# Helical minibinder variants against a pyridoxamine 5'-phosphate oxidase domain protein

The target was an Actinomycetes protein containing a pyridoxamine 5'-phosphate oxidase N-terminal domain, and the sequence used may cover only one domain. Its site combined aliphatic and aromatic side chains with several charged ones.

Target sequence: MTLSASAITESVADRLAREAIVWLTTVGRNDTPVPTPVWFSWSGTEFLIFSRPGTAKLTNIGKNPQVALNFNSSAKGGDVSVFTGKAHVDADGPSTDEWETYVEKYREDMAGLDYTPDKFRTDYSTLVRVNPDRLRGW

Starting binder, 68 residues: SEEEEYGRYSWEELERMSRAASRHLKGKQLARLRRLYREGERSPRVRRELAKYLVRYVALGLFDPNEE

Backbone model:
């Protein structure tokens, strides 16, 4: 079942726009959950994550596409949002609008790492899309 | 504050993170890492800049500093 747009409240939509990182959990060797922080943008329906080729997260997704995505909670366990769904690599890359949204979100952080958006895109060339099918939170 | 956040890393942690990052970085990024590392050994202010630089890469999920 695909998560409908109405299931994402205004509060969750605001976090999807503003949060700098999300924790991506993939399934590694021996069915071990492997969480890692990533940059992401939200398209309105999907997470977009750019990765260098050959990383562990890409290997894991290729073997098992089931993933979870969550933000940091507040210190005592509030403000929780957990998405689950399937990830896939999109060889065609982002649309122009999707790329512009990602750059708008991270332009200053890219510059802080001496990246132009074009150089970042060349080095972090693998697009992973996650269309979540479930959201849990409180 | 950034000073509190990035001042908490020991030099030993920054050495380990720098070694891991250097295996993944090239060009300008590697040159900047090397400069920050060299100067950060003797300057607490530059050490915090090094920490910020390294943490951003880890927070991007671009490499795992523990995979060394």
């Amino acid at each position: 079942m695909t998560l409908s747009a109405s299931a994402i409240t205004e509060s969750v939509a605001d976090r999807l726009a503003r949060e700098a990182i999300v924790w991506l959990t993939t399934v590694g060797r021996n069915d071990t959950p492997v969480p890692t922080p990533v940059w992401f943008s939200w398209s309105g329906t999907e997470f977009l994550i750019f990765s260098r080729p050959g990383t562990a997260k890409l290997t894991n997704i290729g073997k098992n596409p089931q993933v979870a995505l969550n933000f940091n909670s507040s210190a005592k366990g509030g403000d929780v949002s957990v998405f689950t769904g399937k990830a896939h690599v999109d060889a065609d890359g982002p649309s122009t609008d999707e790329w512009e949204t990602y750059v708008e979100k991270y332009r200053e952080d890219m510059a802080g790492l001496d990246y132009t958006p074009d150089k970042f895109r060349t080095d972090y060339s693998t697009l992973v899309r996650v269309n979540p099918d479930r959201l849990r939170g409180w | 504050s950034e000073e509190e956040e990035y001042g908490r890393y020991s030099w030993e942690e920054l050495e380990r993170m720098s070694r891991a990052a250097s295996r993944h970085l090239k060009g300008k990024q590697l040159a900047r890492l090397r400069r920050l590392y060299r100067e950060g050994e003797r300057s607490p202010r530059v050490r915090r800049e090094l920490a910020k630089y390294l943490v951003r890469y880890v927070a991007l999920g671009l490499f795992d500093p523990n995979e060394e």

Binder helices 3 and 4 faced target Gly112 to Tyr115, while the end of helix 4 and the following loop reached target Pro37, Trp39 and Tyr124. Each round mutated the working design, meaning the best variant so far. All structures and outcomes here were computed, and none was tested experimentally.

## Helices 3 and 4 around target Leu113

Round 1 combined Glu12Ala, at a helix 2 position without steady target contact, and Tyr57Phe, where the helix 4 tyrosine rested on target Leu113. With both mutations, the starting design was predicted to be far outperformed, and the pair was kept. Phe57 still met Leu113, and Ala12 made no lasting contact. Binder Tyr53 gained a hydrogen bond to target Asp114, while His24, Gln29 and Gly61 of the binder lost hydrogen bonds involving backbone. Shedding the hydroxyl may suit this nonpolar patch, but neither mutation was tried alone.

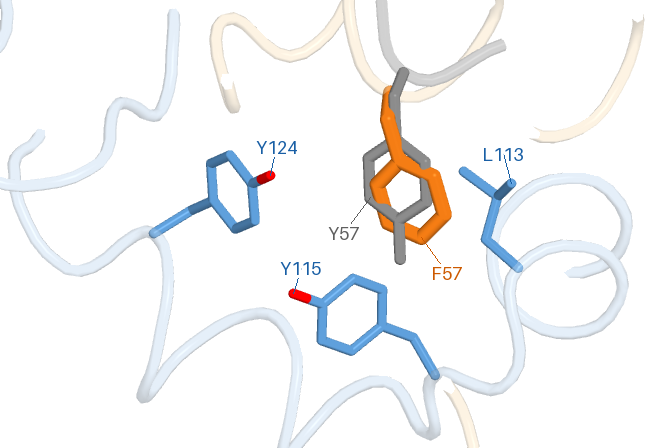
Tyr57Phe near target Leu113, Tyr115 and Tyr124, with the old side chain gray, the new one orange and target residues blue. These views use one predicted model apiece and draw its polar contacts as dashes; the text follows the consensus of the predictions, so the two can differ.

Round 2 paired Gln29Phe with Arg56Leu. Gln29, on helix 3, had hydrogen-bonded to the backbone of target Leu113 and leaned on Tyr115; Arg56, on helix 4, had touched Leu113 and formed a salt bridge with target Asp109. In this variant, the modelled hold was far weaker. No reliable pose emerged, so the loss of those polar contacts is only a possible cause.

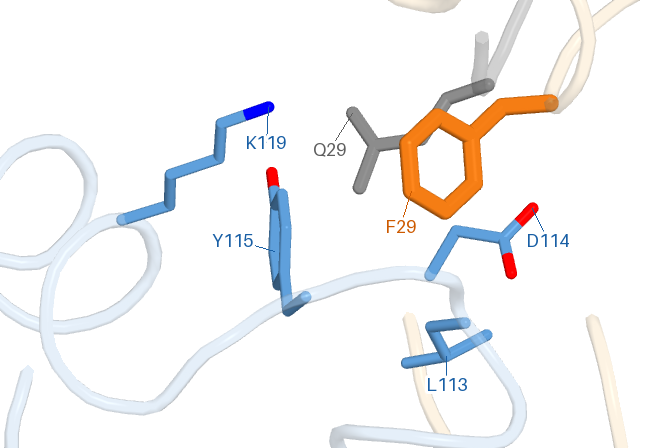
Gln29Phe beside target Leu113, Asp114 and Tyr115.

## The end of helix 4 and target Trp39

Round 3 made Ala59Ile, where the alanine had only grazed target Ile21, Pro37, Val38 and Trp39. For this binder, predicted association was favored over the working design, and the mutation was carried forward. Ile59 settled against Ile21, Pro37 and Val38, probably filling hydrophobic space that a methyl group could not.

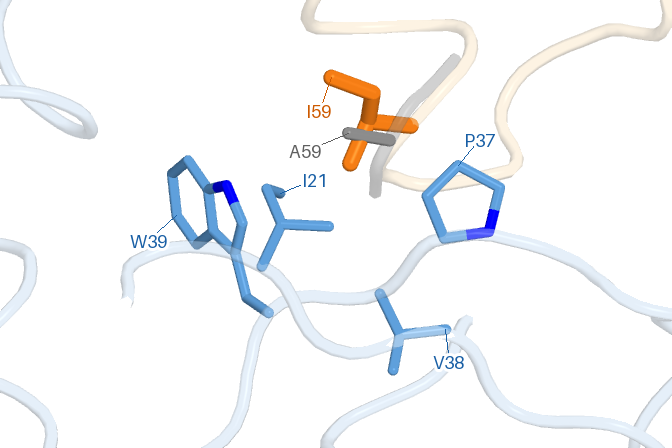
Ala59Ile with target Ile21, Pro37, Val38 and Trp39.

Round 4 tried Leu60Glu, replacing a leucine nestled against target Trp39, Phe120 and Tyr124. The working design was predicted to remain much the better binder. Glu60 still touched Trp39 and Tyr124 but lost Phe120, and stripping water from a carboxylate among aromatic rings was probably costly.

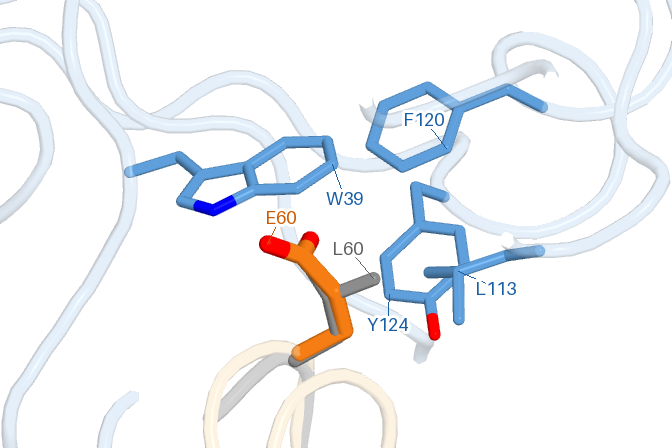
Leu60Glu among target Trp39, Phe120 and Tyr124.

Round 5 changed the same leucine with Leu60Phe and added Leu62Tyr in the following loop, where Leu62 lay against target Arg52. The variant's computed hold was far weaker. It could not be placed with confidence; a rigid ring at position 60 might crowd the target's aromatics, though that change was not isolated.

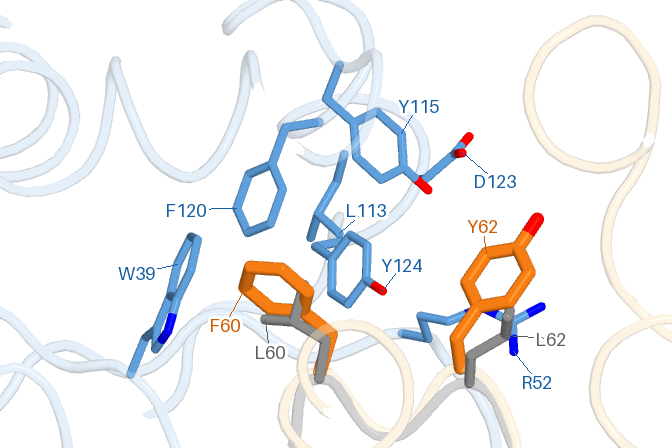
Leu60Phe and Leu62Tyr with target Trp39, Arg52, Phe120 and Tyr124.

## Along target Asp109 to Tyr124

Round 6 introduced Gln29Glu at the glutamine that contacted target Tyr115 and the Leu113 backbone. Predicted association was strongly disfavored relative to the working design, and there was no dependable pose to inspect. Glutamate has a similar shape but lacks the amide's hydrogen-bond donor, and its charge may repel target Asp114.

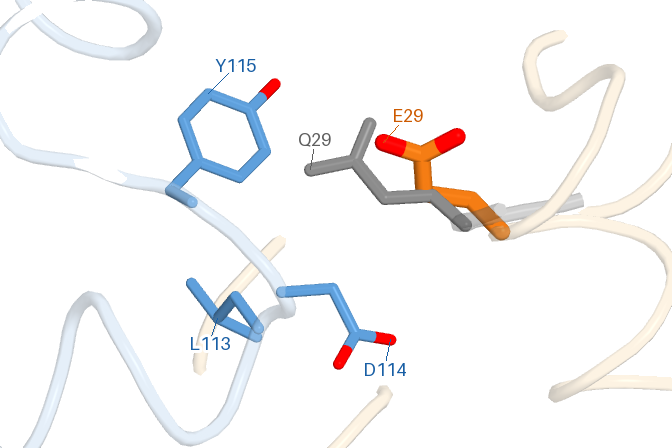
Gln29Glu next to target Leu113, Asp114 and Tyr115.

Round 7 combined Phe57Trp and Leu62Tyr, at residues that rested on target Leu113 and Arg52, respectively. The working design was expected to stay the better binder. Trp57 reached target Tyr115 as well as Leu113, Tyr62 added a backbone hydrogen bond with Arg52, and binder Arg56 moved against target Asp109. However, binder Gln29 lost Tyr115 and binder Tyr53 lost its bond to target Asp114, suggesting that the added bulk disturbed existing contacts.

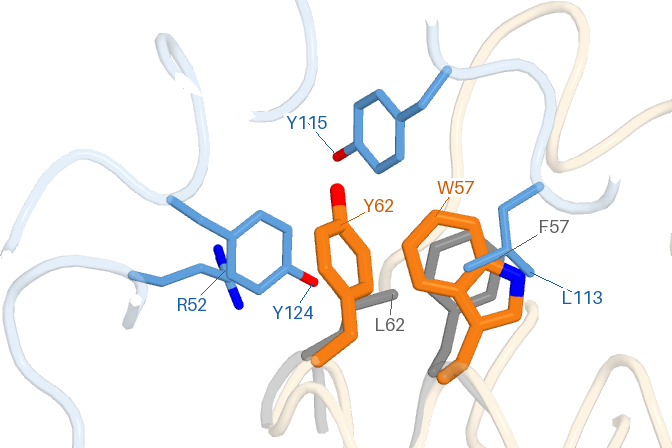
Phe57Trp and Leu62Tyr with target Arg52, Leu113 and Tyr115.

Round 8 made Arg56Lys, at the arginine that paired with target Asp109 and touched Leu113. The modelled hold was about unchanged, and the working design kept arginine. Lys56 reproduced both contacts, presumably because it too carries a positive charge on a long aliphatic stem.

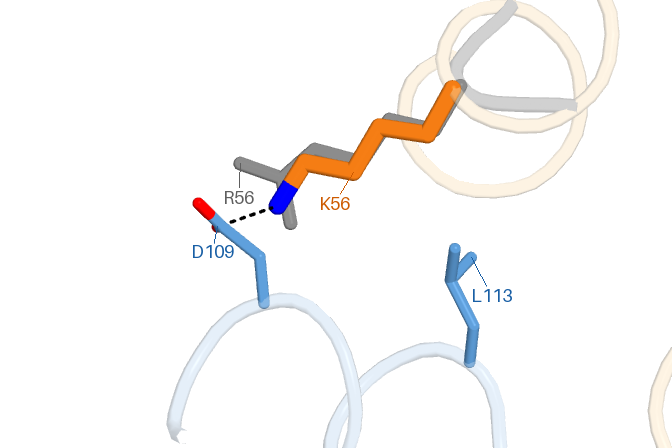
Arg56Lys beside target Asp109 and Leu113.

Round 9 applied Leu60Met and Leu62Gly to the leucines on the target's aromatic cluster and Arg52. For this binder, computed association was disfavored. Met60 kept the leucine's partners and added target Leu113 and Tyr115, and binder Gln29 gained a bond to the target Asp114 backbone. Gly62, though, left Arg52 and merely brushed target Lys57. Lost loop packing or greater flexibility may have outweighed the gains.

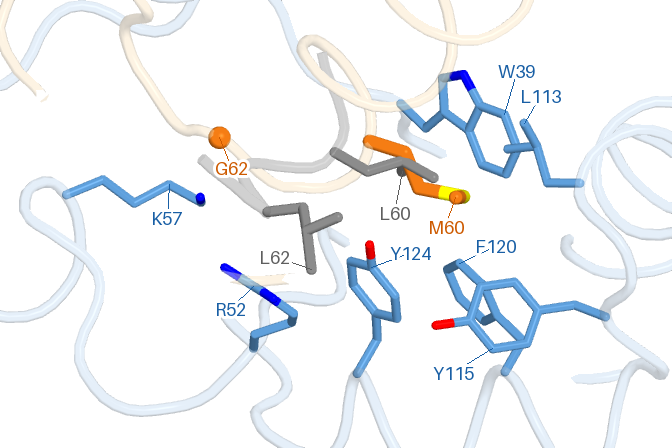
Leu60Met and Leu62Gly with target Trp39, Arg52, Lys57 and Phe120.

Round 10 tried Gln29Val, again replacing the amide bonded to the target Leu113 backbone. The working design was predicted to bind better. Val29 stayed against target Tyr115 but could not make that hydrogen bond, and the bond from binder Tyr53 to target Asp114 also disappeared. Nonpolar contact alone seemed a poor substitute.

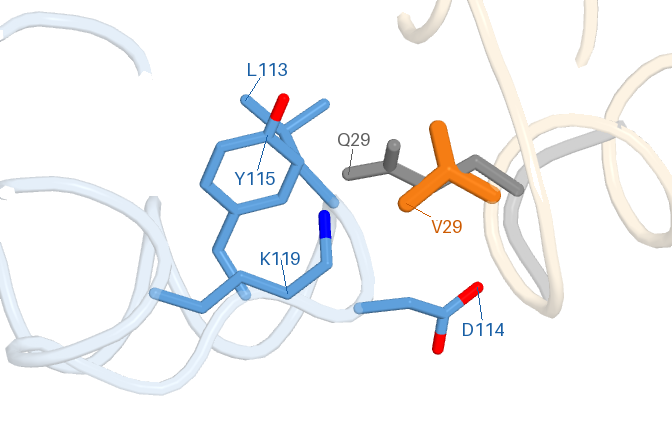
Gln29Val near target Leu113, Asp114 and Tyr115.

## The face of helix 4

Round 11 joined Tyr53Leu with Ile59Tyr. Tyr53 had lain on target Leu113 and bonded to Asp114, while Ile59 had covered target Ile21, Pro37 and Val38. The variant's predicted hold was far weaker. Leu53 lost the hydrogen bond and scarcely reached Leu113, and Tyr59 traded Val38 for target Trp39. Either change could have been responsible.

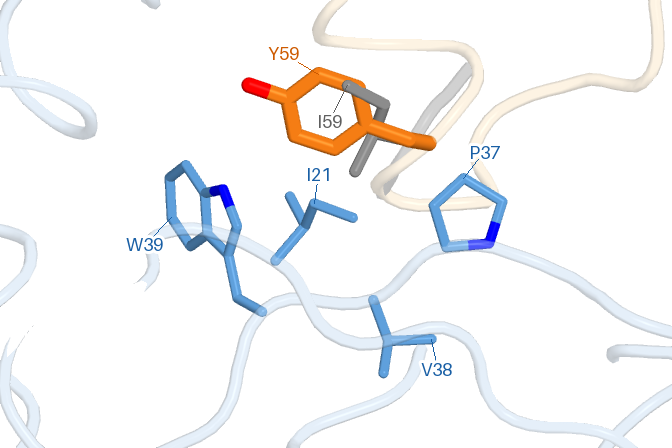
Ile59Tyr with target Ile21, Pro37, Val38 and Trp39.

Round 12 made Arg56Gly, removing the side chain that engaged target Asp109 and Leu113. Modelled association was favored, and this became the working design. The salt bridge was gone, Gly56 hardly met Leu113, and binder Gln29 lost target Tyr115, but binder Leu60 now reached Leu113. Removing a long side chain may have let the helix seat differently, although the contacts do not fully explain the gain.

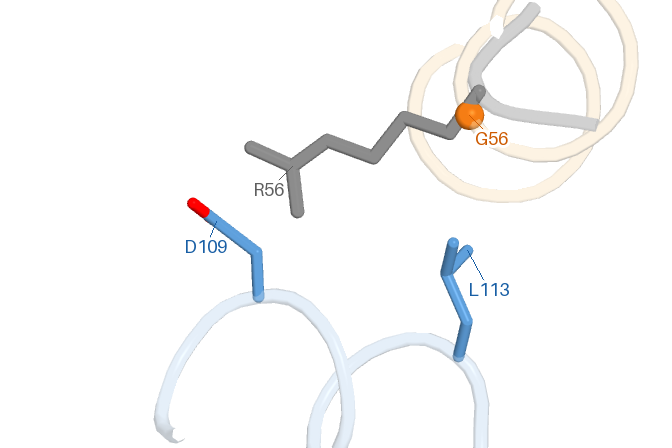
Arg56Gly beside target Asp109 and Leu113.

Round 13 introduced Phe57Glu, where the ring lay on target Leu113. The working design was predicted to remain the better binder by a wide margin. The variant had no trustworthy pose, plausibly because a charge had replaced a ring against a hydrophobic surface.

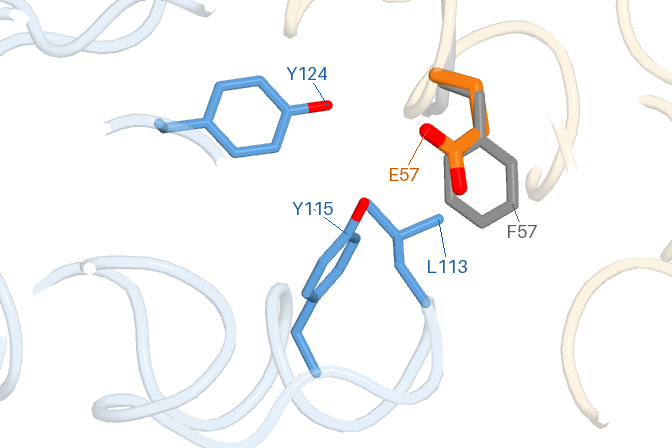
Phe57Glu near target Leu113, Tyr115 and Tyr124.

## Helix 4, the following loop and the helix 3 edge

Round 14 combined Tyr53Glu, at the contact with target Leu113 and Asp114, and Leu62Phe, at the contact with target Arg52. The computed hold was far weaker, and the binder's placement was uncertain. Repulsion between Glu53 and Asp114 is a reasonable guess, but the two mutations cannot be separated.

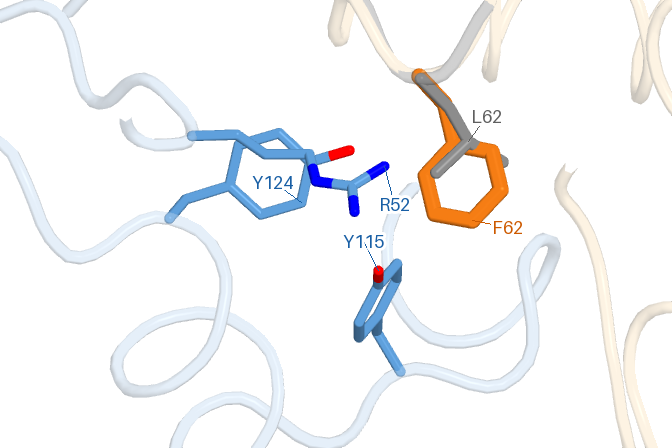
Leu62Phe with target Arg52, Tyr115 and Tyr124.

Round 15 paired Leu60Val with Leu62Trp. Leu60 by then touched target Trp39, Leu113, Phe120 and Tyr124, and Leu62 still met target Arg52. Predicted association was strongly disfavored. Yet Val60 kept the same partners, Trp62 added target Asp123, Tyr124 and a backbone bond with Arg52, and binder Ile59 gained Trp39. These contacts do not explain the result; valine's shorter reach or weaker helix preference might contribute.

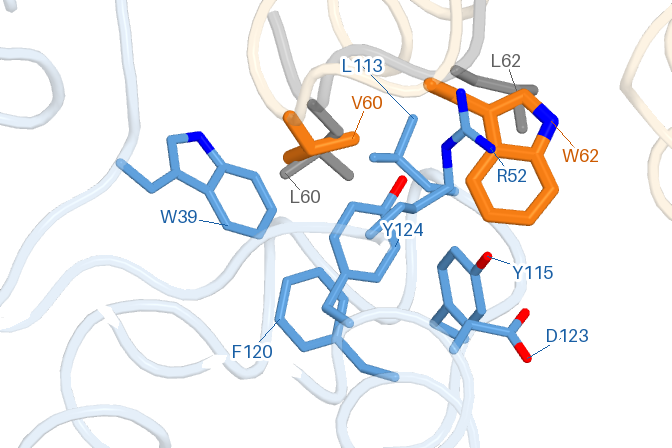
Leu60Val and Leu62Trp with target Trp39, Arg52, Asp123 and Tyr124.

Round 16 tried Tyr53Trp, at the tyrosine that lay on target Leu113 and bonded to Asp114. The working design was expected to be far the better binder. Trp53 kept Leu113 but bonded to the backbone of target Gly112 instead, suggesting that tyrosine's size and hydroxyl position mattered beyond simply supplying a ring.

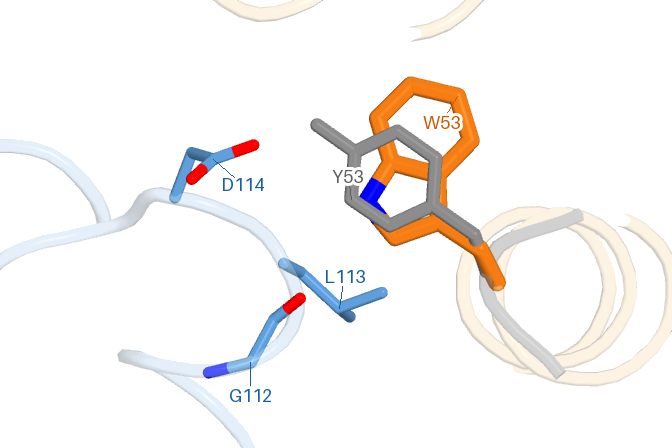
Tyr53Trp beside target Gly112, Leu113 and Asp114.

Round 17 made Leu62Tyr alone, at the leucine against target Arg52. In this variant, the modelled hold was weaker. Tyr62 kept Arg52, formed a backbone hydrogen bond with it and reached target Tyr124, while binder Gln29 regained target Tyr115. The extra contacts leave the decline unexplained, but this mutation may also have contributed in rounds 5 and 7.

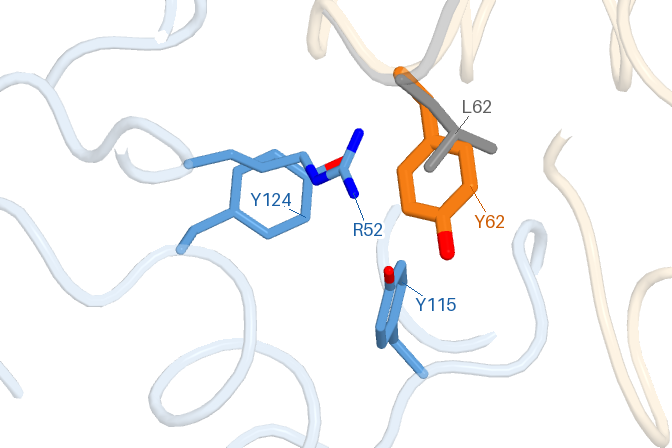
Leu62Tyr with target Arg52, Tyr115 and Tyr124.

Round 18 combined Lys28Phe, where the helix 3 lysine leaned on target Asp114, with Leu60Ala, at the leucine against the target's aromatic cluster and Leu113. Computed association was disfavored relative to the working design. Phe28 stayed on Asp114, but Ala60 lost target Leu113 and Phe120. Binder Ile59 lost target Ile21, binder Gln29 regained target Tyr115, and binder Leu62 exchanged its packing for backbone bonds with target Arg52 and Tyr124. An underfilled cluster is a plausible cause, though Phe28 may share responsibility.

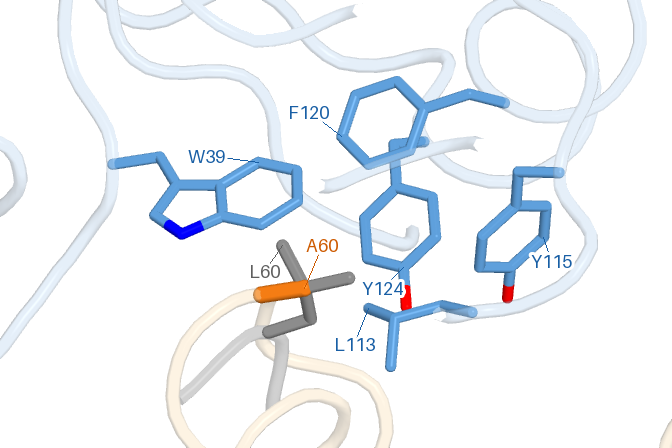
Leu60Ala among target Trp39, Leu113, Phe120 and Tyr124.

## The whole interface

The best design overall came from round 12 and carried Glu12Ala, Arg56Gly, Tyr57Phe and Ala59Ile. It was predicted to bind far better than the start, with a confidently modelled interface.

Final sequence: SEEEEYGRYSWAELERMSRAASRHLKGKQLARLRRLYREGERSPRVRRELAKYLVGFVILGLFDPNEE

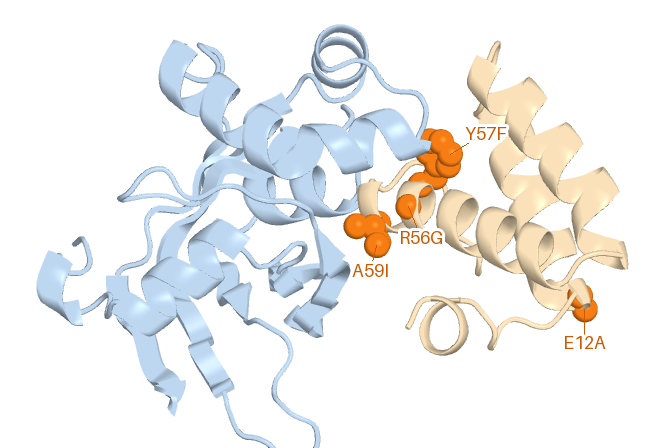
The final complex, with the target pale blue, the binder pale orange and side chains that differ from the start as orange spheres.

The predictions favored a fitted hydrophobic face on the binder: Phe57 on target Leu113, Ile59 on target Ile21 and Val38, and Leu60 among target Trp39, Leu113, Phe120 and Tyr124. They also favored aliphatic Leu62 against target Arg52. Every variant replacing either leucine fared worse, although most carried a second mutation.

Around that face, they favored precise polar contacts, with binder Gln29 offering an amide to the target Leu113 backbone and binder Tyr53 a hydroxyl to target Asp114. Binder Arg32, never varied, paired with Asp114 and bonded to the target Gly112 backbone, while binder Lys28 rested on Asp114. At binder position 56, glycine was preferred to a salt bridge.

The predictions argued against acidic residues at binder positions 29, 57 and 60, and possibly 53, and against tryptophan at 53 or tyrosine at 62. Several variants gained contacts yet lost predicted affinity, so a side chain's fit appeared to matter more than how many neighbors it touched.